How does an antibody grip a surface where charged and oily side chains lie side by side? Charges that are taken out of water need new polar partners, while the hydrocarbon next to them needs a close nonpolar fit. This site on the ESX secretion system protein YukD, from Bacillales, poses both demands: its strands mix aspartates and an arginine with tyrosine and leucine, beside a partly hydrophobic helix.

The target sequence is: MYIDITIDLKHYNGSVFDLRLSDYHPVKKVIDIAWQAQSVSMPPREGHWIRVVNKDKVFSGECKLSDCGITNGDRLEIL

The starting antibody Fv, with its heavy chain (HC) and light chain (LC), is: VH: QVQLVQSGAEVKKPGASVKVSCKASGYTFTDAHMHWVRQAPGQGLEWMGYILPEVSYTKYNEKFKGKATMTSDTSASTAYMELSSLRSDDTAVYYCARQPVDFRAMDYWGQGTTVTVSS VL: DIVMTQSPSTLSASVGDRVTITCKASQSVGNYLAWYQQKPGKAPKLLISDASSLQSGVPSRFSGSGSGTEFTLTISSLQPDDFATYFCQQHLVLPLTFGQGTKLEIK

Modelled complex:
């Protein structure tokens, strides 16, 4: 299912932007897409952890967005 | 077959409102996003936002927040877009376009609704 | 916002010609790009999704290629039905954005 989510890079280049992509992606793939779209020069930290800000939960890079319960309007802080 | 049939052309004065409808058939209405796209005379296409009828989720292009309101009636398989405080630069053709929840692009479009705002 | 820039803005061609339309994105959109055809007074029609995936019922003379920031739509042998305006559209970053269009005219 295609959803829109907010990516928050406050721990990196500080950008905040909305992506529209499949919820079948694991978190690590979402990070790869975000890095390419924003041309982030610093590599993402090992483990590819995220915090779902509006739900106050943390997930690993291996978790699929759908399995993490991530859906439309969620804000993902890349840790 | 998938079909999106929009309401007829509207002529409005500045300050008025207009509500455009988009009746869907040939698919399960809740299995797709419904987008709204405008095309001003002689201009390109501009994405306004979408609604996901299943959960009544809406996402707007920031440019149209406060101008456009997108709603749906699942029992009628119909999406709506209301434009408020109309100005002459709101004159355009307004399209609805479907995007299945498991597809990336807008695969079927309504015929368009011409909204003309003149003093 | 991601700016999608098409070239040329207008293209004059004859039946049987091979034509190429270019679309450039201001930042990478991966393969999240669609092409639409629009005839006067009609709604856009989807031709290609995912940069290169031909929509069902679209003639095989249409093809798309590219990724990242540069994309092309090619019509291998132009037919009378192909005279229209063509739009690219990225569908990765919100707001979704369209190219300004390329009008393909009969010579």
């Amino acid at each position: 299912m295609y959803i829109d989510i907010t990516i928050d890079l406050k721990h990196y280049n500080g950008s905040v932007f909305d992506l529209r992509l499949s919820d079948y992606h694991p978190v690590k793939k979402v990070i790869d897409i975000a890095w390419q779209a924003q041309s982030v020069s610093m590599p993402p930290r090992e483990g590819h952890w995220i915090r779902v800000v509006n739900k106050d939960k943390v997930f690993s890079g291996e978790c699929k967005l759908s399995d993490c319960g991530i859906t439309n309007g969620d804000r993902l802080e890349i840790l | 077959q998938v079909q999106l049939v929009q309401s007829g052309a509207e002529v409005k004065k500045p300050g008025a409102s207009v509500k455009v409808s988009c009746k869907a058939s040939g698919y399960t209405f809740t299995d797709a996003h419904m987008h709204w796209v405008r095309q001003a005379p002689g201009q390109g296409l501009e994405w306004m936002g979408y609604i996901l009828p299943e959960v009544s989720y809406t996402k707007y292009n920031e440019k149209f927040k406060g101008k456009a309101t997108m709603t749906s009636d699942t029992s009628a398989s119909t999406a709506y877009m209301e434009l408020s405080s109309l100005r002459s630069d709101d004159t355009a053709v307004y399209y609805c376009a479907r995007q299945p929840v498991d597809f990336r692009a807008m695969d079927y479009w309504g015929q368009g609704t011409t909204v003309t705002v003149s003093s | 916002d991601i700016v999608m820039t098409q070239s040329p803005s207008t293209l004059s061609a004859s039946v049987g010609d091979r034509v190429t339309i270019t679309c450039k994105a201001s930042q990478s959109v991966g393969n999240y790009l669609a092409w639409y055809q629009q005839k006067p007074g009609k709604a856009p029609k989807l031709l290609i999704s995912d940069a290169s995936s031909l929509q069902s019922g679209v003639p095989s003379r249409f093809s798309g290629s590219g990724s990242g920031t540069e994309f092309t739509l090619t019509i291998s042998s132009l037919q009378p039905d192909d005279f229209a305006t063509y739009f690219c559209q990225q569908h990765l970053v919100l707001p979704l954005t369209f190219g300004q269009g390329t009008k393909l005219e009969i010579k």

All structures and effects on binding here are computed, not measured, and may be mistaken. Numbering runs sequentially along each chain and follows no antibody scheme. Binder residues are marked HC or LC, and numbered residues without a mark belong to the target.

At the start, the first two HC binding loops gather around Asp4 and Arg20, and the third lies against Met1 and Tyr2. The third LC loop runs along the strand from Asp18 to Arg20, while the first reaches the helix at Ala37. Each trial alters the best design so far, called the working design, and is compared with it.

What happens when LC Y32I trades an aromatic ring in the first LC loop for a branched hydrocarbon? The variant ranks about the same, and the working design stays as it is. LC Tyr32 only grazes Tyr2, Arg20, Leu21, His25 and Ile33, and isoleucine makes no lasting contact. Such glancing touches seem to contribute little.

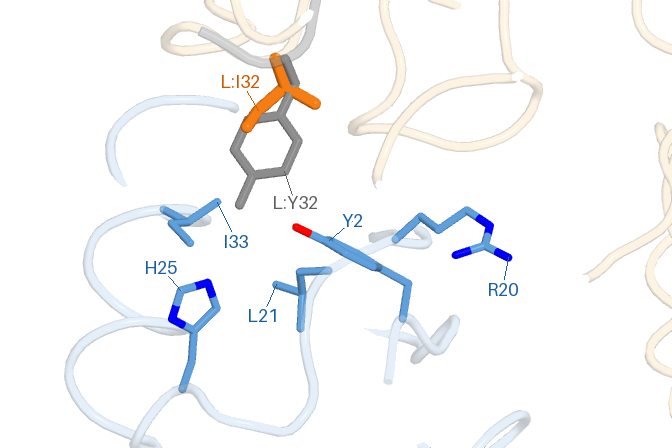
LC Y32I is shown near Tyr2, Arg20, Leu21, His25 and Ile33, with the old side chain gray, the new one orange and target residues blue. These views use one predicted model apiece and draw its polar contacts as dashes; a bond that most other predictions lack is treated as absent in the text.

How does the third HC loop respond to HC V101I/D102A/F103L? Predicted affinity is far lower, and the substitutions are dropped. HC Val101 rests against Met1 and shares a backbone hydrogen bond with Tyr2, which HC Asp102 and HC Phe103 merely brush. The variant cannot be placed reliably on the target, and this trial alone cannot say which change is responsible.

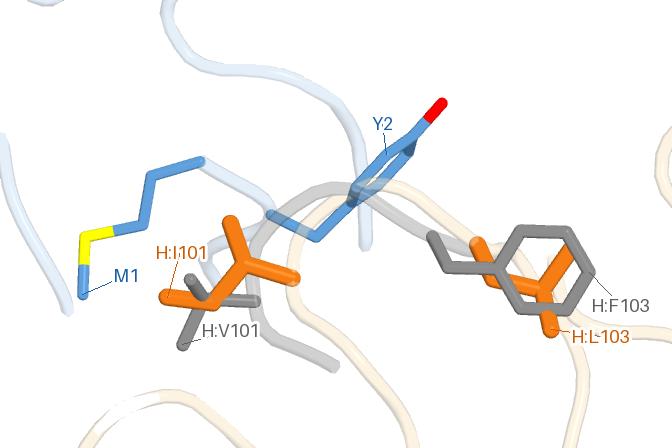
HC V101I/F103L is overlaid on the working design's pose beside Met1 and Tyr2.

What does LC V93N do by putting an amide in the third LC loop? It ranks far lower, so valine stays. LC Val93 has only slight contact with Asp18 and Leu19, which does not explain why the variant lacks a dependable binding pose. Both of its neighbors form backbone hydrogen bonds with the target, however, so the β-branched valine may help hold this segment extended.

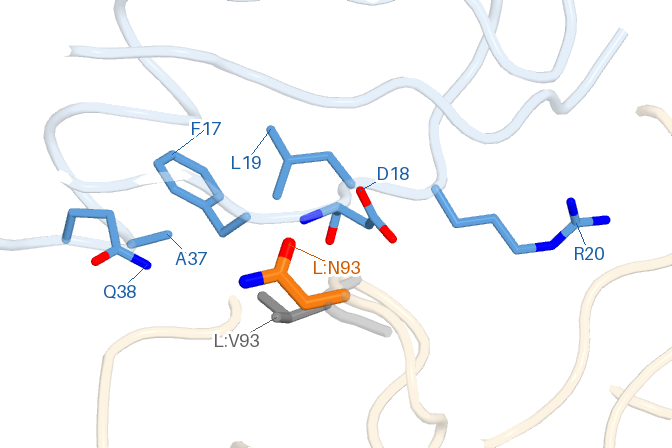
LC V93N is laid onto the working design's pose near Phe17 through Arg20, Ala37 and Gln38.

In the first HC loop, how does HC H33V compare? It is far inferior by the score and is set aside. HC His33 lies against Arg20 and hydrogen-bonds to it, whereas the valine variant yields no trustworthy complex. A short, nonpolar side chain probably lacks both the reach and the polar group that this spot calls for.

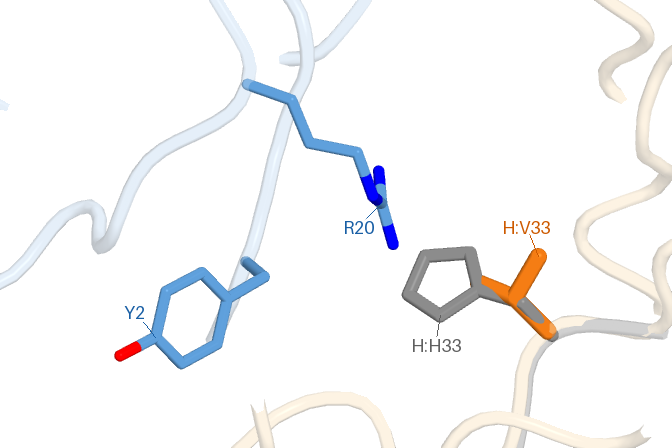
HC H33V is superimposed on the working design's pose with Tyr2 and Arg20.

What follows when LC L92S puts a small hydroxyl side chain in place of leucine? Predicted affinity is much lower, and leucine is retained. LC Leu92 nestles against Leu19 and Ile33, spanning strand and helix, while its backbone bonds to that of Arg20. The variant's placement is uncertain. Serine could in principle make the same backbone bond, so the likelier loss is the hydrophobic fit.

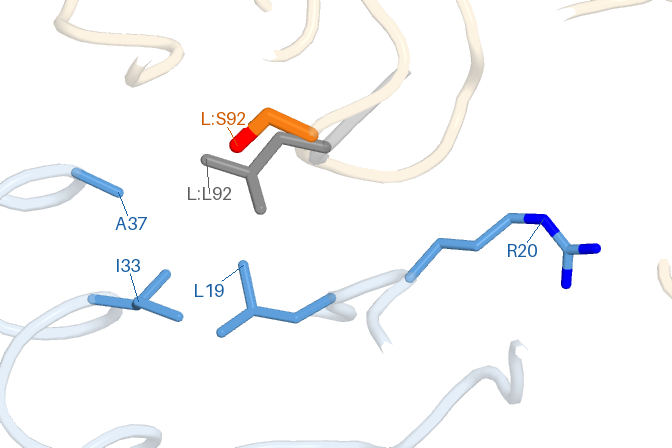
LC L92S appears on the working design's pose among Leu19, Arg20, Ile33 and Ala37.

What is the effect of removing a positive charge from the third HC loop with HC R104I? The variant ranks higher and becomes the working design. HC Arg104 both leans on Tyr2 and hydrogen-bonds to it, while isoleucine keeps only the packing. Nonpolar contact with the ring appears sufficient, and shedding a flexible, charged side chain near Arg20 may lower the cost of forming the complex.

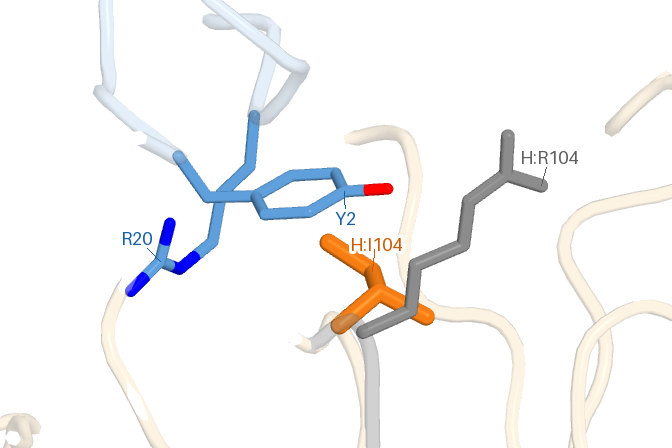
HC R104I is shown beside Tyr2 and Arg20.

Does the added methyl group of LC S28T make a difference? Predicted affinity is essentially unchanged, and serine stays. LC Ser28 skims Gln36 and Ala37 on the helix, and threonine settles against Gln36. A small added contact at this edge seems to be worth little.

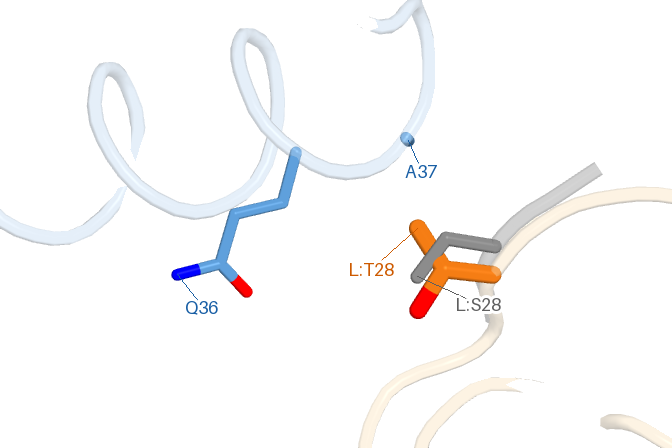
LC S28T is shown next to Gln36 and Ala37.

Where does HC Y57T, in the second HC loop, place the design? It ranks far lower and is not kept. In the working design, HC Tyr57 covers Asp4, Asn72 and Gly73, hydrogen-bonding to Asp4 and the Gly73 backbone. Threonine scarcely reaches Asn72, and HC Lys59 stops packing against Asp4. New packing by HC Tyr50, HC Ile104 and LC Tyr32 evidently does not compensate.

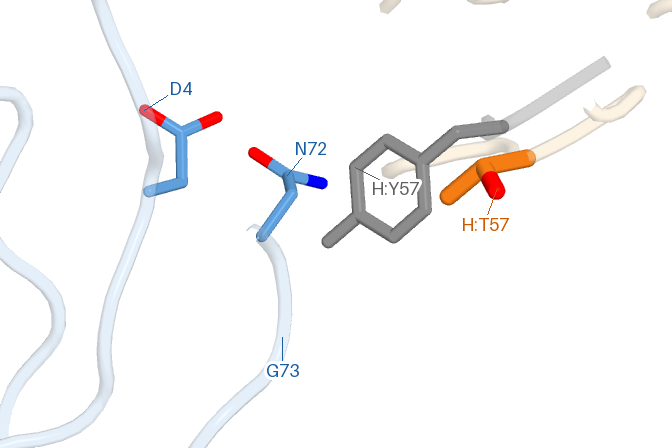
HC Y57T is drawn with Asp4, Asn72 and Gly73.

And what of an amide at the same position, HC Y57N? This too is far inferior by the score, so tyrosine remains. Asparagine hydrogen-bonds to Asn72 but gives up the links to Asp4 and Gly73. Around Asp4 and Arg20, HC Tyr50 and HC Ile104 gain packing while HC Lys59 and LC Leu94 lose some. Both replacements suggest that polarity is not enough without a long ring to bridge the target's strand and loop.

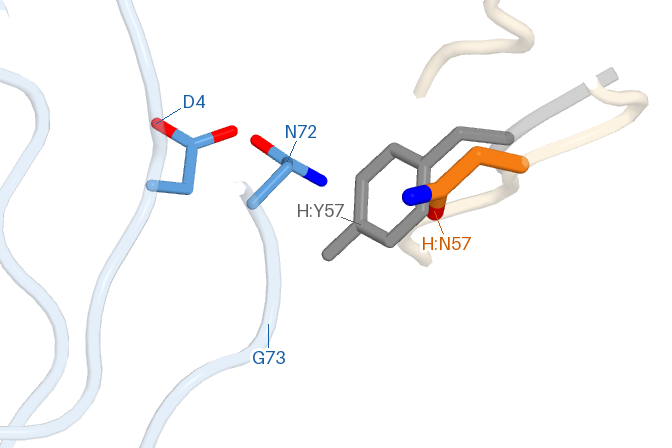
HC Y57N is shown facing Asp4, Asn72 and Gly73.

How does HC V101I fare on its own? It ranks level with the working design and is not adopted. The backbone bond to Tyr2 survives, although the packing against Met1 is lost. This suggests that the earlier drop with HC V101I/D102A/F103L came from the other two substitutions or from the combination, though HC position 104 has also changed since then.

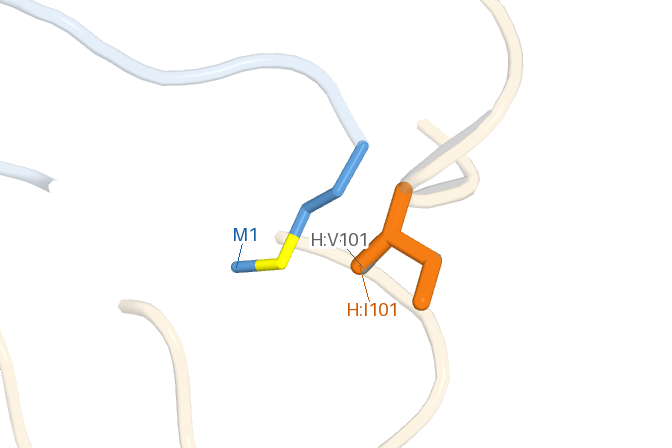
HC V101I is shown beside Met1.

What comes of combining HC Y57N with LC S28D/V93I? Predicted affinity is far lower, and none of the three is carried forward. HC Asn57 again bonds to Asn72 in place of tyrosine's broader contacts. LC Asp28 gains packing and a hydrogen bond with Gln36, and LC Ile93, like valine, touches the target only lightly. Since HC Y57N alone causes a large drop, it is the likely cause here, and the worth of the LC substitutions remains unknown.

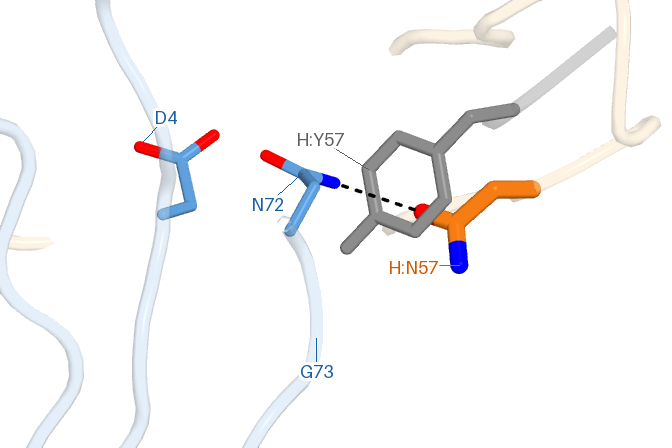
The HC Y57N substitution of this trial is drawn with Asp4, Asn72 and Gly73.

How is an aromatic ring received in the third LC loop, as LC L94F? The variant ranks lower, and leucine stays. LC Leu94 fits against Asp4, Asp18 and Arg20 and makes a backbone hydrogen bond with Asp18. Phenylalanine keeps all of this and also reaches Leu19. Nearby, HC Lys59 gains a salt bridge to Asp4, but HC Tyr50 loses its hydrogen bond to that residue, so the extra bulk may disturb the polar network.

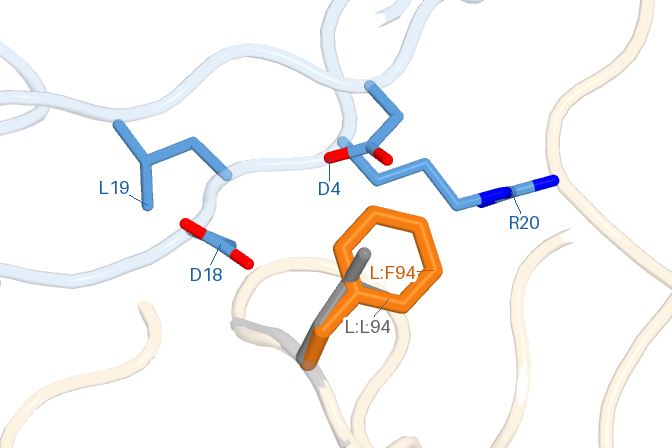
LC L94F is shown among Asp4, Asp18, Leu19 and Arg20.

What does the same exchange do in the second HC loop, as HC L52F? The two designs are comparable by the score, so the working design is unchanged. HC Leu52 sits at the fringe of Met1 and Asn72. Phenylalanine presses against Met1, and HC Tyr50 gains a hydrogen bond to Asn72. Contact with Met1 may count for little because chain ends tend to be mobile.

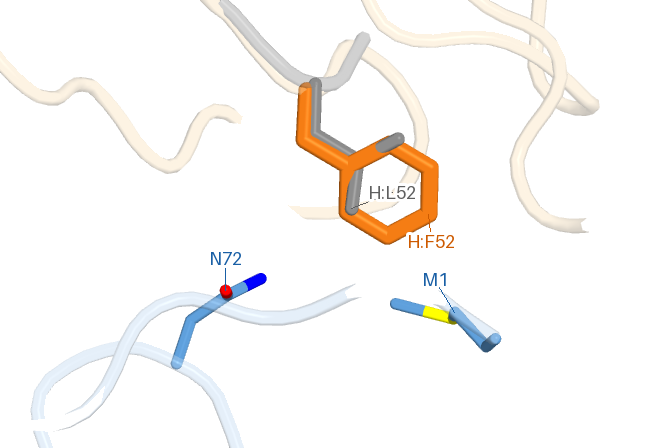
HC L52F is shown near Met1 and Asn72.

What if HC H33Y replaces the imidazole in the first HC loop with a phenol? Predicted affinity is higher, and this becomes the working design. Where histidine engages Arg20, tyrosine lies against Tyr2 and hydrogen-bonds to the Tyr2 backbone and to Asn72. Taken with the valine result, this suggests that the position suits a ring bearing a polar group, with the longer tyrosine able to link strand and loop.

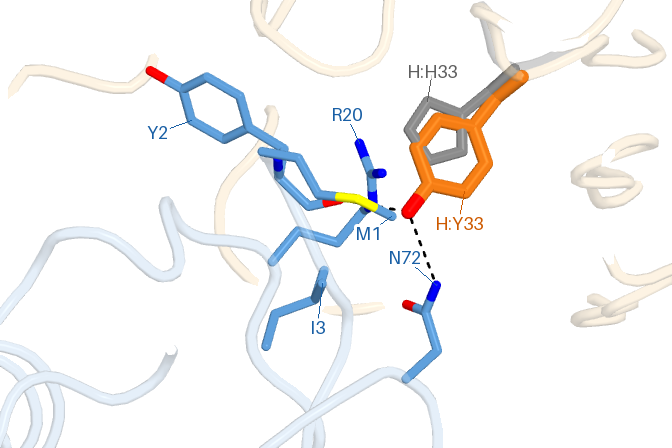
HC H33Y is drawn with Met1, Tyr2, Ile3, Arg20 and Asn72.

How does HC Y33L/Y57S perform together with LC Q27Y? It is far inferior by the score and is discarded. The substitutions remove the rings and hydroxyl positions of HC Tyr33 and HC Tyr57, along with the LC Gln27 amide that bonds to the Ala37 backbone. No reliable pose emerges. Earlier trials make the two lost tyrosines plausible causes, but the effect of LC Q27Y cannot be separated.

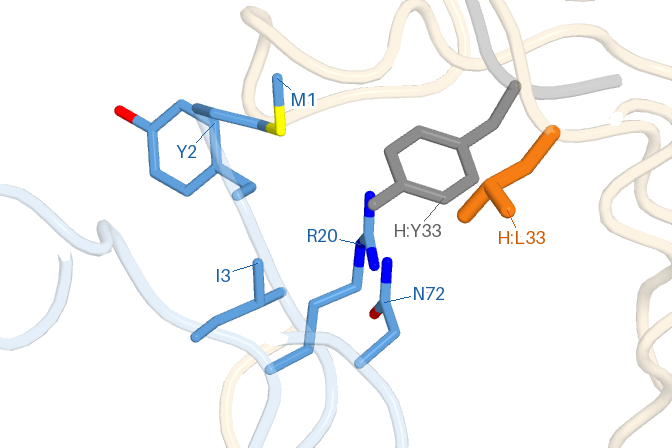
HC Y33L is shown with Met1, Tyr2, Ile3, Arg20 and Asn72.

What results from HC P53I/I104P along with LC G30I? The variant is superior by the score, and all three substitutions enter the working design. LC Ile30 meets Ile33 and Gln36 on the helix, where glycine has no steady contact. HC Pro104 sits against Tyr2 as isoleucine does, and HC position 53 stays clear of the target with either residue. Elsewhere, HC Tyr33 gains packing with Arg20, and HC Leu52 with Met1. The helix contact and a stiffer third HC loop could each help, but no single substitution can take the credit.

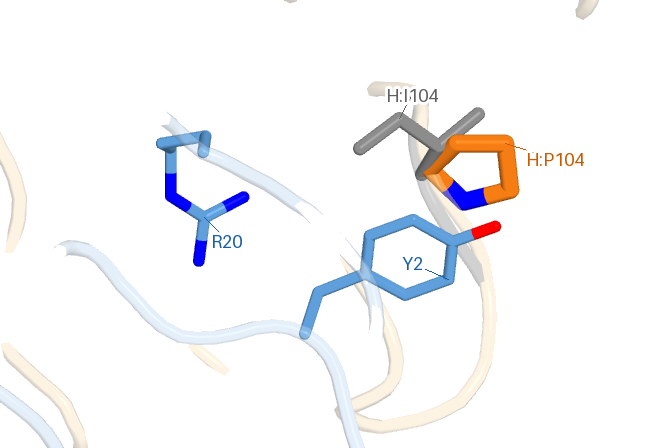
HC I104P is shown next to Tyr2 and Arg20.

Does trimming one carbon with LC I30V matter? The ranking hardly moves, and isoleucine is kept. Valine holds on to Gln36 but loses Ile33, while LC Tyr32 now packs against Leu21 and Ile33 and hydrogen-bonds to His25. That neighbor may make up for the shorter side chain.

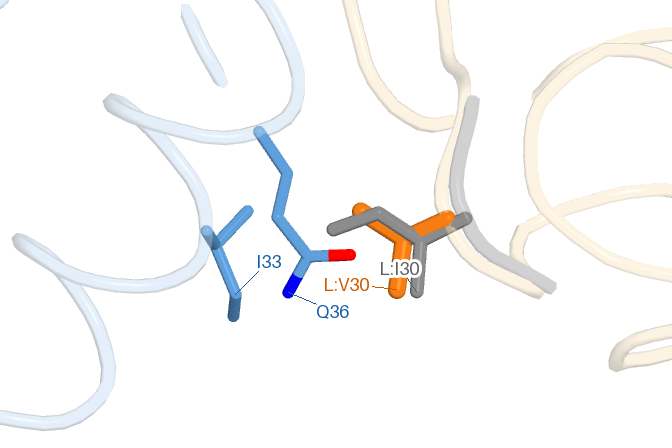
LC I30V is shown beside Ile33 and Gln36.

What happens when HC Y33E and LC L92W/L94R bring in two charges and an indole? Predicted affinity is far lower, and the working design stands. HC Tyr33, LC Leu92 and LC Leu94 all contact Arg20, and with them replaced the complex cannot be modelled with confidence. Tryptophan may crowd Leu19 and Ile33, arginine may repel Arg20, and glutamate lacks a ring to lay against Tyr2, but these effects are not tested separately.

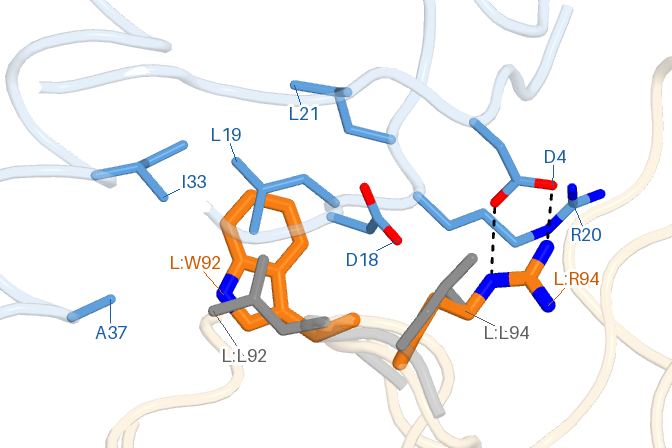
LC L92W/L94R is drawn with Asp4, Asp18 through Leu21, Ile33 and Ala37.

The best design overall carries HC H33Y/P53I/R104P and LC G30I relative to the start. It ranks far higher than the starting design, and its interface is predicted with confidence.

Its sequence is: VH: QVQLVQSGAEVKKPGASVKVSCKASGYTFTDAYMHWVRQAPGQGLEWMGYILIEVSYTKYNEKFKGKATMTSDTSASTAYMELSSLRSDDTAVYYCARQPVDFPAMDYWGQGTTVTVSS VL: DIVMTQSPSTLSASVGDRVTITCKASQSVINYLAWYQQKPGKAPKLLISDASSLQSGVPSRFSGSGSGTEFTLTISSLQPDDFATYFCQQHLVLPLTFGQGTKLEIK

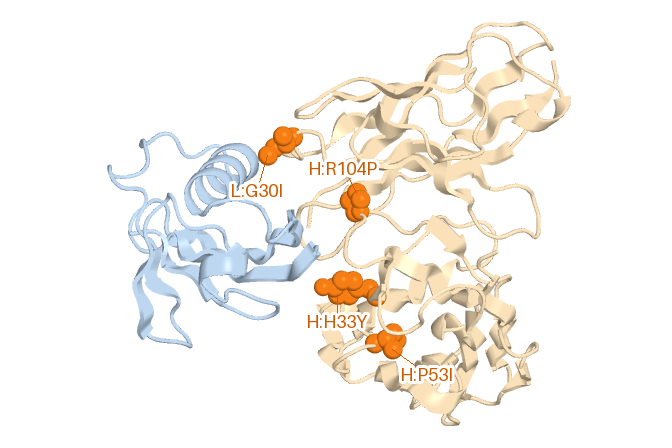
The whole final complex is shown with the target pale blue, the binder pale orange and the side chains that differ from the start as orange spheres.

For this target, the predictions favor polar aromatic rings around the charged center of the site. Tyrosine at HC 33 links Tyr2, Arg20 and Asn72, and tyrosine at HC 57 spans Asp4, Asn72 and Gly73. HC Tyr50, HC Lys59 and HC Gln99 complete the modelled network around Asp4, Asp18 and Arg20, though no trial varies them. Along the strand from Asp18 to Arg20, the preference is for medium-sized hydrophobic residues: leucine, valine and leucine at LC 92 to 94, with the leucines bonding backbone to backbone with the target.

Toward the edges, the favored designs place isoleucine or proline at HC 104 against Tyr2, valine or isoleucine at HC 101 with its backbone bond intact, and isoleucine or valine at LC 30 against the helix. Extra contact from HC 52 or LC 28 brings no clear predicted gain. The changes to avoid are short side chains at HC 33 or HC 57, small polar ones at LC 92 or LC 93, a bulky ring at LC 94, and probably the joint replacement of HC Asp102 and HC Phe103.